Researcher: This site, on a periplasmic heavy metal sensor from a Flavobacteriales bacterium, mixes greasy side chains with charged ones, so a binder has to cover nonpolar surface without stranding charges away from water. Our candidate is a 66-residue minibinder.

The target sequence: MKNILKSVVASLMLITALGMHAQEGVELTKVHPDIAKYTELYELSEEQVEELTTIYSETTEKGTKVEEQMKVTQLKHRETIKSATPSERQKMKSEVDALAQERQKIKMEREQRMLSILNEEQLAIHKRSQAKQSSTLRKEAVKAPE

The starting binder: DDDDDEEDDEAFKSRIRKKIALLKKVKKESPEEAEKLLDKILAEIVENAPSPMAYMEVFQEALAAQ

Co-folded model of the target and the binder:
């Protein structure tokens, strides 16, 4: 499984690099496996696929910036953690919490923007899919003895 | 075990979460020893997290446990 994903990612990165530099009309099959999944599930139109691709591109860019900030934060904490006072550790926690909140906001933005491009029939499919997921999770939780 | 070459995010988080569970037990018996253990856990997280996302998750969890 991991080897298959690495091959797919390598192929997509190569295509993206060439397409991005040559044309702005890069093939839509590249960006994210979720787009292919949602296209099939909701039977998205070509215009909806283009809109979803833009949503994913923009939110991926935001997510990448948060990951870069978290890496910088981790490196800063690495230099100071051994000598950190309890007050300094609380500050470190606040810094991590702020980035985690930003990541959650990006996740919520992606979902809300995706839902906004769906028509009524597609949204009904989404709601049924979510209800089925919730029922499955509830059944798994009930299997644990009380 | 000796699978360090393949410790991905999930394996790392699982290993740290076991240490956090131990921290919670030690905290009930000796706050001083719990503080020493927390220092080691935090240092390990900062030094060894395989990704920024794994770092974020278990760093938050460790500090919430103190």
């Amino acid at each position: 499984m991991k080897n298959i994903l690495k091959s797919v990612v390598a192929s997509l990165m190569l295509i993206t690099a060439l397409g991005m530099h040559a044309q702005e009309g890069v093939e839509l099959t590249k960006v994210h496996p979720d787009i292919a999944k949602y296209t099939e599930l909701y039977e998205l139109s070509e215009e909806q696929v283009e809109e979803l691709t833009t949503i994913y591109s923009e939110t991926t860019e935001k997510g990448t910036k948060v990951e870069e900030q978290m890496k910088v934060t981790q490196l800063k904490h690495r230099e100071t953690i051994k000598s950190a006072t309890p007050s300094e550790r609380q500050k470190m926690k606040s810094e991590v919490d702020a980035l985690a909140q930003e990541r959650q906001k990006i996740k919520m933005e992606r979902e809300q923007r995706m839902l906004s491009i769906l028509n009524e029939e597609q949204l009904a499919i989404h709601k049924r899919s979510q209800a089925k997921q919730s029922s499955t999770l509830r059944k798994e939780a009930v299997k644990a003895p009380e | 075990d000796d699978d360090d070459d393949e410790e991905d995010d999930e394996a790392f988080k699982s290993r740290i979460r076991k240490k956090i569970a131990l921290l919670k037990k030690v905290k009930k018996e000796s706050p001083e020893e719990a503080e020493k253990l927390l220092d080691k856990i935090l240092a390990e997280i900062v030094e060894n997290a395989p990704s920024p996302m794994a770092y974020m998750e278990v760093f938050q969890e460790a500090l919430a446990a103190q």

Modeller: Every complex here is modelled, and every binding outcome is a prediction rather than a measurement. The binder's second helix, including positions 35 to 47, faces target H77, R78, I81 and R89. Its third, including 52 to 64, lies across target M70, M92, V96 and A100. Every residue we discuss from 67 upward is the target's, and the rest are the binder's. Each variant is compared with the baseline, the best design so far.

Researcher: Binder V46 rests against target H77 and R78, with backbone hydrogen bonds to Q74 and R78, while M56 touches M70, V96, A100 and R103. Does V46D/M56T weaken or strengthen the association?

Modeller: It is predicted to weaken it greatly. No reliable bound arrangement emerges, so contacts cannot explain it. Both swaps put polar groups where nonpolar ones were packed, and either could be costly.

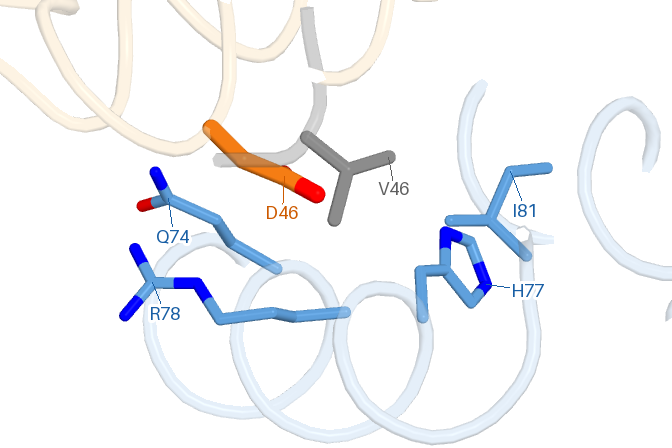
V46D with target Q74, H77, R78 and I81, showing the old side chain in gray, the new in orange and target residues in blue. Only one of the repeated predictions is pictured each time, with dashes for its possible hydrogen bonds; the discussion ignores those that don't recur across predictions.

Researcher: Binder M53 lies against target E67 and R103, and M56 spans M70, V96, A100 and R103. What would you expect M53I/M56V to do to binding, if anything?

Modeller: Probably strengthen it, so both swaps enter the baseline. I53 keeps the same partners, and V56 keeps all but R103. Elsewhere, E47 eases off R78 and Y55 off M70. Branched side chains may cover this patch while giving up less freedom than methionine, though neither swap can be credited alone.

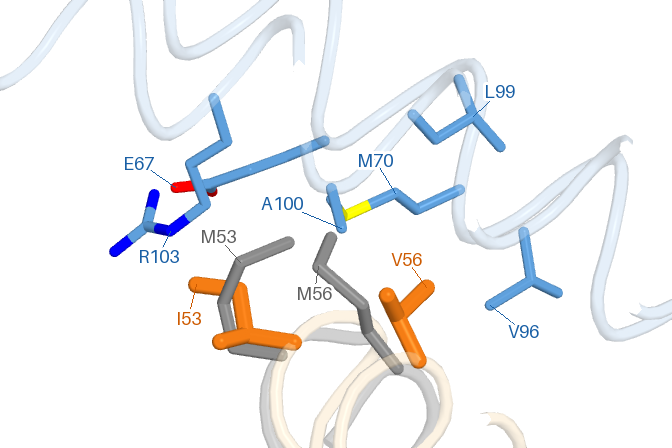
M53I/M56V with target E67, M70, V96, A100 and R103.

Researcher: Binder Y55 touches target Q74 and hydrogen-bonds to H77, while Q60 touches V96 and hydrogen-bonds to D97. Does the binder bind better with Y55L/Q60K?

Modeller: No, much worse in the prediction, with no dependable placement on the target. Lysine ought to suit the acidic D97, so I suspect the missing aromatic ring, but the two effects cannot be separated.

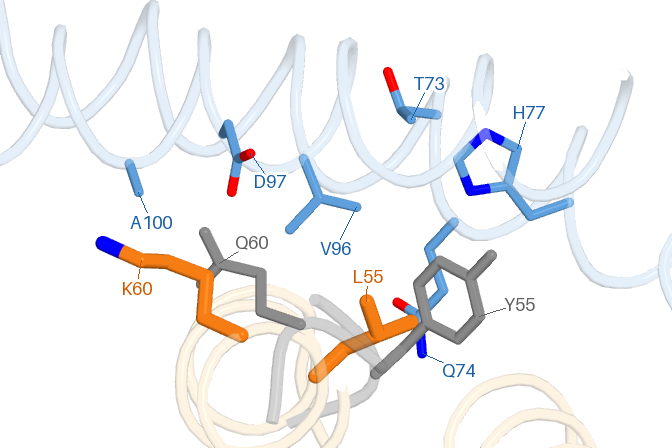
Y55L/Q60K with target Q74, H77, V96 and D97.

Researcher: Binder E35 forms a salt bridge with target R89, and I53 leans on E67 and R103. Briefly: E35D/I53S and binding?

Modeller: Predicted to impair it. D35 has no lasting target contact, S53 hydrogen-bonds to R103, and P52 gains contact with E67. Aspartate keeps the charge but is probably too short for the bridge, and serine's bonds may not repay the lost packing.

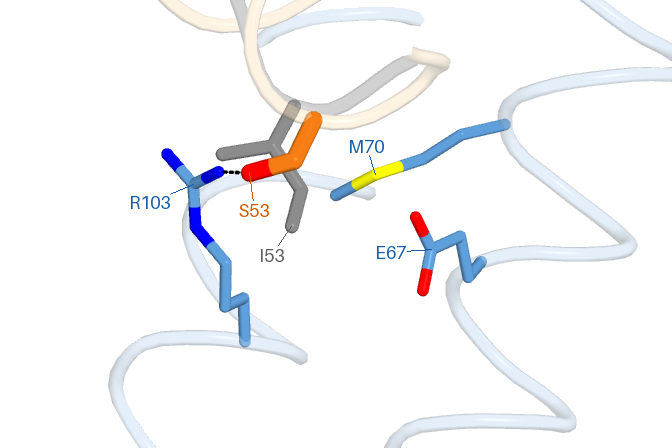
I53S with target E67, M70 and R103.

Researcher: Binder Q60 touches target V96 and hydrogen-bonds to D97. Does Q60R weaken or strengthen the association?

Modeller: It strengthens the modelled association and joins the baseline. R60 forms a salt bridge with D97 and lies along V96, D97 and A100. The gain belongs to this one swap, probably because arginine offers both a complementary charge and a long stem for packing.

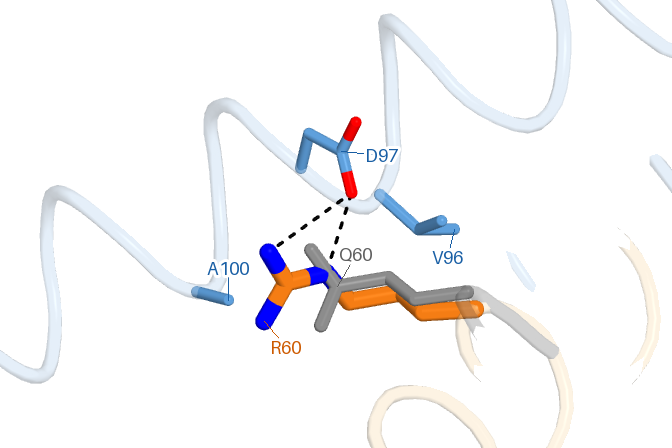
Q60R with target V96, D97 and A100.

Researcher: Binder E35 pairs with target R89, and L42 sits against I81 and R89. What would you expect from E35Q/L42F?

Modeller: Probably much weaker binding. F42 keeps leucine's partners, but Q35 only grazes R89. Neutralizing the glutamate removes the salt bridge, a plausible cause, although the bulkier ring may contribute.

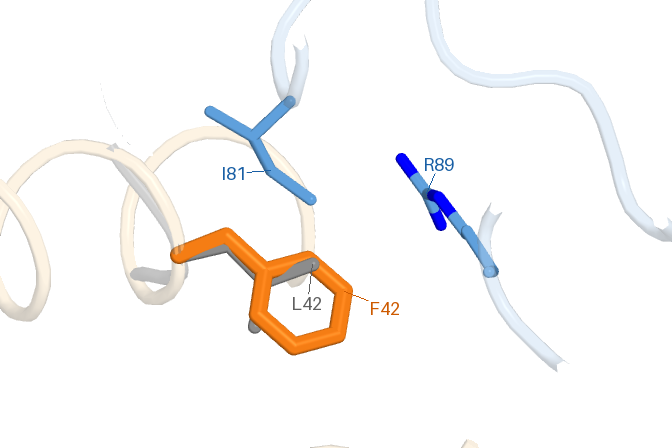
L42F with target I81 and R89, the old binder overlaid on the new pose.

Researcher: Binder L63 rests on target R89 and K93, and A64 just brushes K93. Is binding better with L63H/A64V?

Modeller: No, it is predicted to be far worse. H63 still touches K93 and hydrogen-bonds to the backbone of R89, while V64 makes no steady contact. The carbon stems of those basic residues may prefer leucine to a polar ring, and valine is also a poorer helix former than alanine.

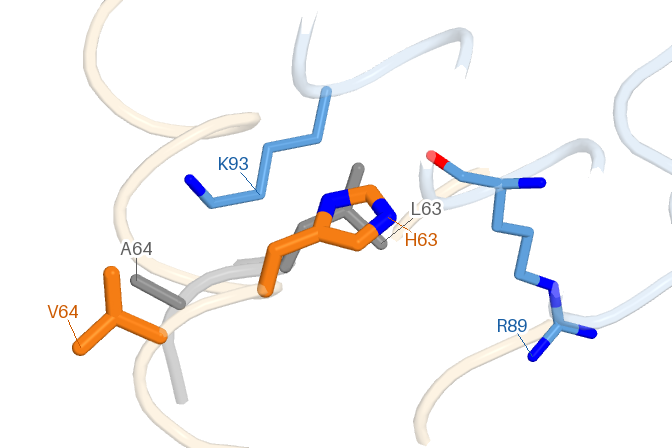
L63H/A64V with target R89 and K93.

Researcher: Binder P52 nestles against target M70 and K71. Briefly: P52W and binding?

Modeller: Expected to impair it severely. No convincing complex forms. Proline is compact and suits the beginning of a helix, so tryptophan may crowd the target or disturb the binder's local shape.

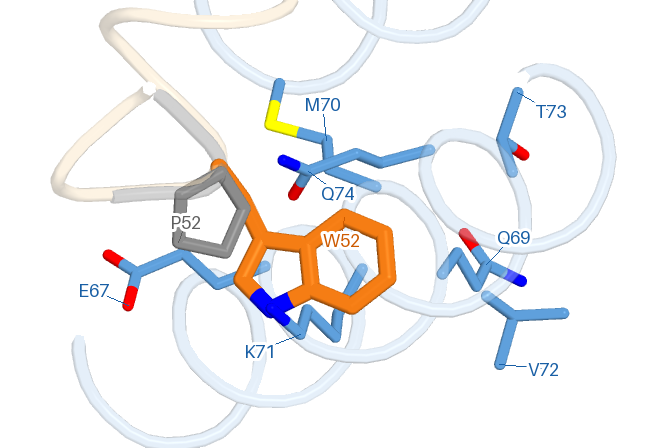
P52W overlaid on the earlier design's pose, with target E67, M70, K71 and Q74.

Researcher: Binder E47 only skims target R78, whereas F59 sits among I81, M92 and V96. Does E47D/F59Y weaken or strengthen the association?

Modeller: It weakens it in the prediction. D47 remains marginal, and Y59 touches M92 and K93, leaving I81 and V96. The added hydroxyl may steer the ring out of its nonpolar seat, though the other swap cannot be cleared.

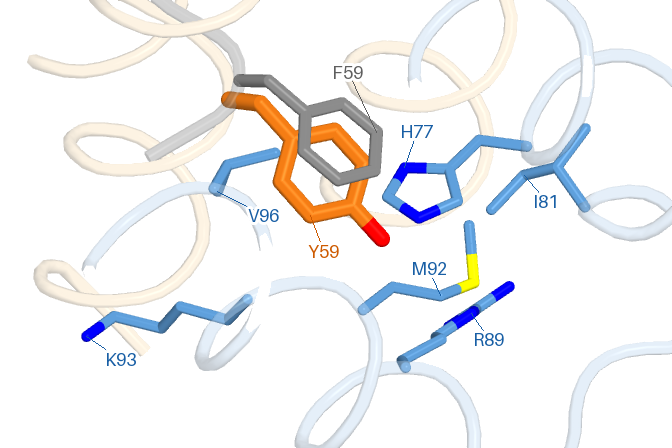
F59Y with target I81, M92, K93 and V96.

Researcher: Binder P52 contacts target M70 and K71, and L63 contacts R89 and K93. What would you expect P52N/L63K to do?

Modeller: Probably weaken binding sharply. Without a trustworthy pose, I can only suggest that losing proline alters the helix start, or that lysine is repelled by the two basic target residues.

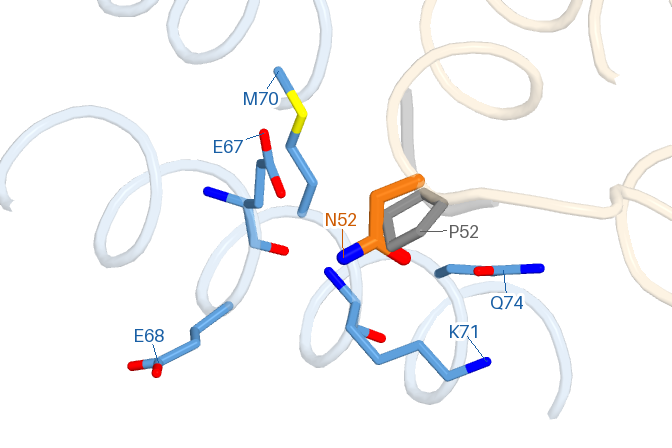
P52N overlaid on the earlier design's pose, with target E67, M70, K71 and Q74.

Researcher: Binder D39 makes a salt bridge with target R89, and Y55 touches Q74 and H77, hydrogen-bonding to the latter. Does the binder bind better with D39M/Y55F?

Modeller: Yes, better as computed, and both swaps go into the baseline. M39 lies against R89, and F55 contacts T73, Q74, H77 and V96. V46 and F59 gain contact with H77, while L42 loses R89. Broader nonpolar packing seems to outweigh the lost polar bonds, perhaps because E35 still pairs with R89. Each swap's share is unknown.

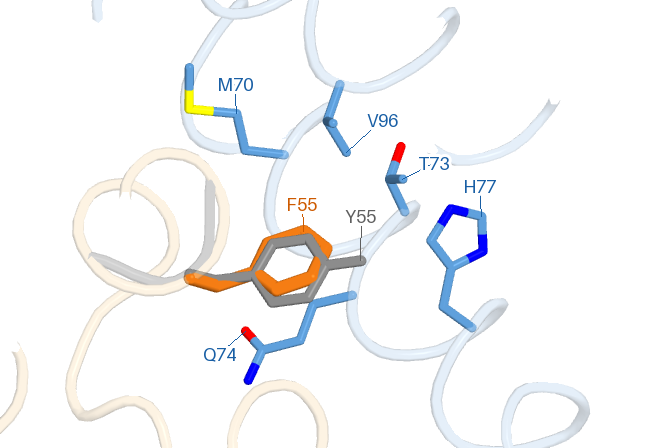
Y55F with target T73, Q74, H77 and V96, the old binder overlaid on the new pose.

Researcher: Binder L38 hardly reaches target R89, and V56 fits against M70, V96 and A100. Briefly: L38M/V56F and binding?

Modeller: Predicted to impair it greatly. M38 has no stable contact, and F56 touches M70, T73, V96 and L99. L63 gains M92 and Q66 hydrogen-bonds to R89, but V46 loses H77 and its backbone bond to Q74, and E47 comes off R78. The large ring may tilt the binder, loosening its second helix.

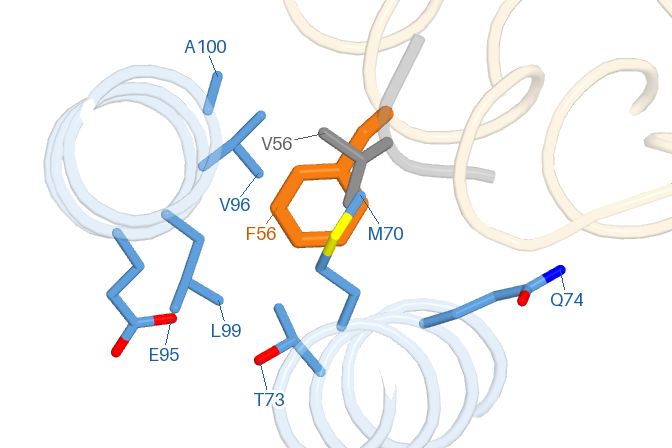
V56F with target M70, T73, V96, L99 and A100.

Researcher: Binder L42 touches target I81, and F59 touches H77, I81, M92 and V96. Does L42F/F59L weaken or strengthen the association?

Modeller: It is expected to weaken it. F42 adds R89, but L59 retains only I81. M39 loses R89, and V46 loses H77 and its bond to Q74. New contacts from V56 to L99, L63 to M92 and Q66 to R89 apparently fall short. A ring at 42 seems no substitute for one at 59, where it spans both target helices.

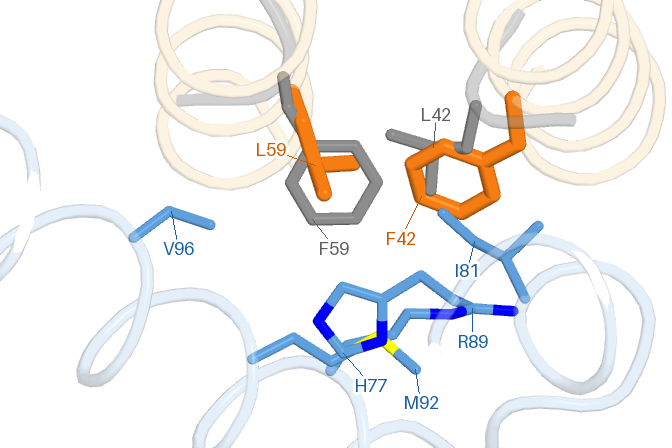
L42F/F59L with target H77, I81, R89, M92 and V96.

Researcher: Binder R60 lies along target V96 and A100 and pairs with D97. What would you expect R60E to do, if anything?

Modeller: Probably weaken binding. The packing and salt bridge disappear, and E60 places a negative charge near D97. Together with Q60R, this suggests that complementing that aspartate matters.

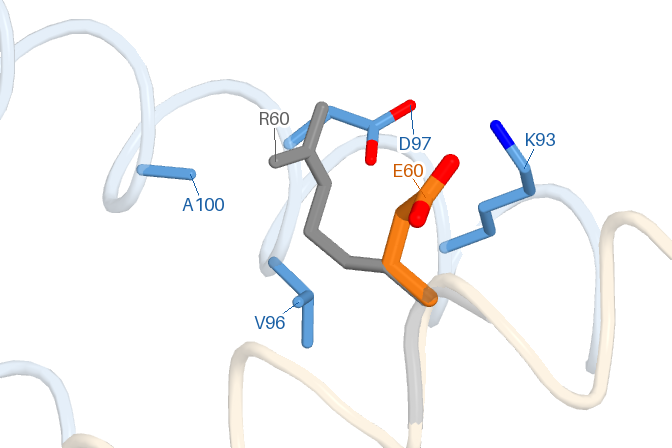
R60E with target K93, V96, D97 and A100.

Researcher: Binder P52 meets target M70 and K71, and V56 meets M70, V96 and A100. Is binding better with P52D/V56M?

Modeller: No, far worse as modelled. D52 keeps only M70, while M56 adds L99. M39, L63 and Q66 gain contacts, but I53 leaves E67, E47 leaves R78, and V46 loses its bond to Q74. An acid near target E67 may be unwelcome, and the longer methionine may shift the fit.

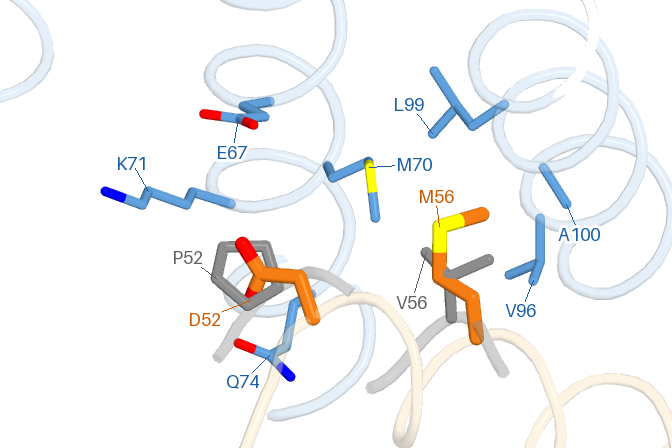
P52D/V56M with target E67, M70, K71, V96, L99 and A100.

Researcher: Binder P52 sits on target M70 and K71, and F55 on T73, Q74, H77 and V96. Briefly: P52A/F55L and binding?

Modeller: A large predicted loss, with no credible docked arrangement to inspect. Both replacements are nonpolar, so greasiness alone seems insufficient. The shape of one or both rings probably matters.

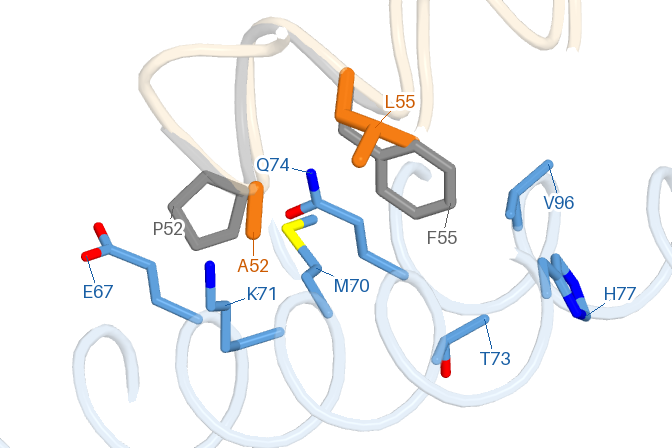
P52A/F55L overlaid on the earlier design's pose, with target M70, K71, T73, Q74, H77 and V96.

Researcher: Binder L38 and A64 make only glancing contact, with target R89 and K93 respectively. Does L38N/A64H weaken or strengthen the association?

Modeller: Neither appreciably, by the prediction, so the baseline stays. N38 has no steady partner, while H64 touches K93 and hydrogen-bonds to D97. L63 gains M92 and Q66 bonds to R89, but E47 loses R78. New bonds at the rim may do little more than replace bonds to water.

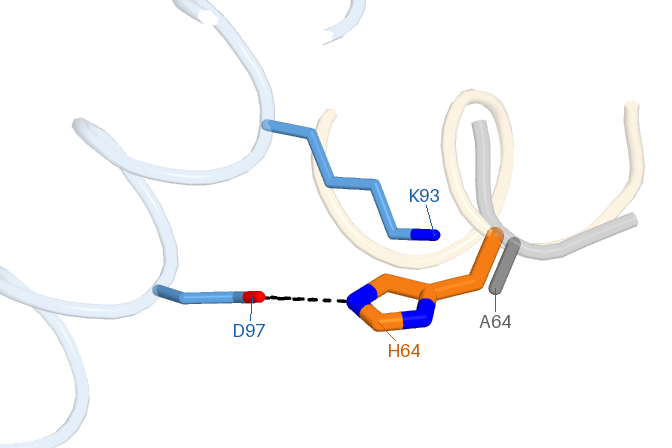
A64H with target K93 and D97.

Researcher: Binder E35 bridges to target R89, and V56 contacts M70, V96 and A100. What would you expect from E35L/V56M?

Modeller: Probably much weaker binding. L35 scarcely reaches R89, M56 keeps valine's partners, and F59 loses H77. The missing salt bridge is a likely cause, though extra bulk at 56 may share the blame.

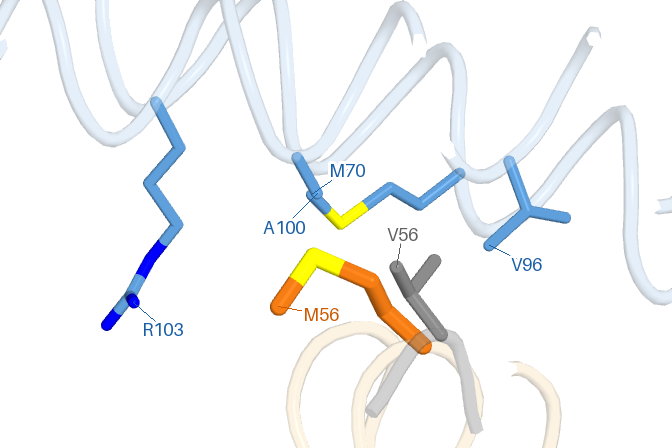
V56M with target M70, V96, A100 and R103.

Researcher: Binder E35 has that same bridge to target R89, and A49, in the loop between the helices, grazes Q74. Does the binder bind better with E35W/A49N?

Modeller: No, predicted binding is far worse. W35 rests on R89, and N49 only brushes K71, Q74 and R78. V46 loses its backbone bonds to Q74 and R78, and E47 comes off R78. Packing may not replace the charge pair, and the altered loop may displace the neighbouring helix end.

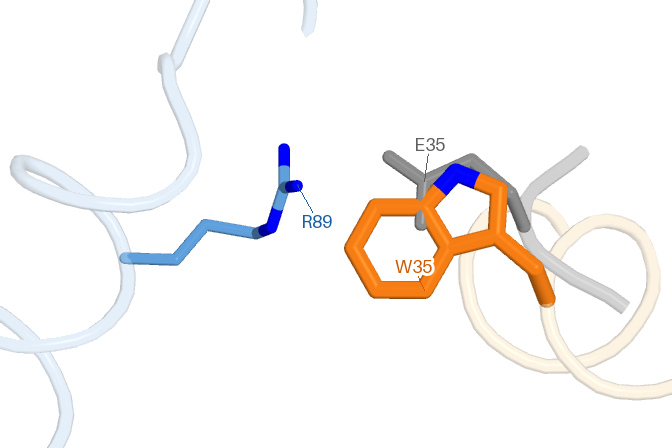
E35W with target R89.

Researcher: Which design comes out best overall?

Modeller: The one carrying D39M/M53I/Y55F/M56V/Q60R. It is predicted to bind far better than the starting design, and its interface is modelled with confidence.

Its sequence: DDDDDEEDDEAFKSRIRKKIALLKKVKKESPEEAEKLLMKILAEIVENAPSPIAFVEVFREALAAQ

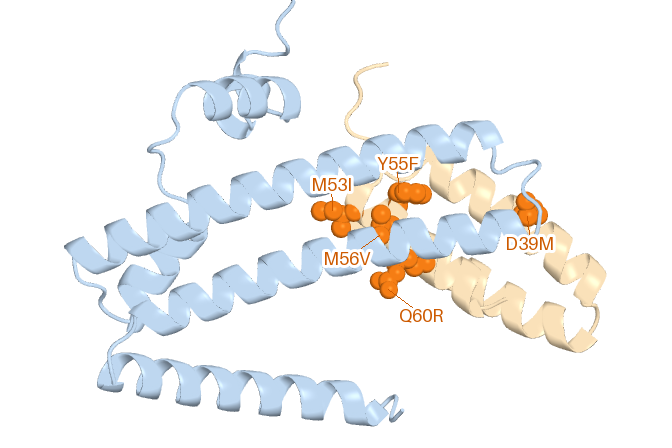
The whole final complex, with the target pale blue, the binder pale orange and side chains that differ from the start as orange spheres.

Researcher: What does this target want from a binder?

Modeller: The predictions favor a closely fitted nonpolar face on the binder's third helix: proline at 52 against target M70 and K71, compact branched residues at 53 and 56, phenylalanines at 55 and 59 between H77 and V96, and leucine at 63 along R89 and K93. On the second helix, M39, L42 and V46 extend the packing over R89, I81 and H77, with backbone hydrogen bonds from V46 to Q74 and R78.

Around that face they favor opposite charges with enough reach: glutamate at 35 for target R89 and arginine at 60 for target D97. E47 also pairs with R78 in the final model, though that contact varies.

They disfavor replacing P52 or E35, an acid at 60, extra bulk at 56, leucine in place of either aromatic ring, and polar groups at 46, 53, 59 or 63. Only positions 52 and 60 are changed in isolation, so the other preferences are inferred from paired swaps. Added contacts at the rim bring no dependable predicted gain, especially when the packing and backbone bonds around V46 slip.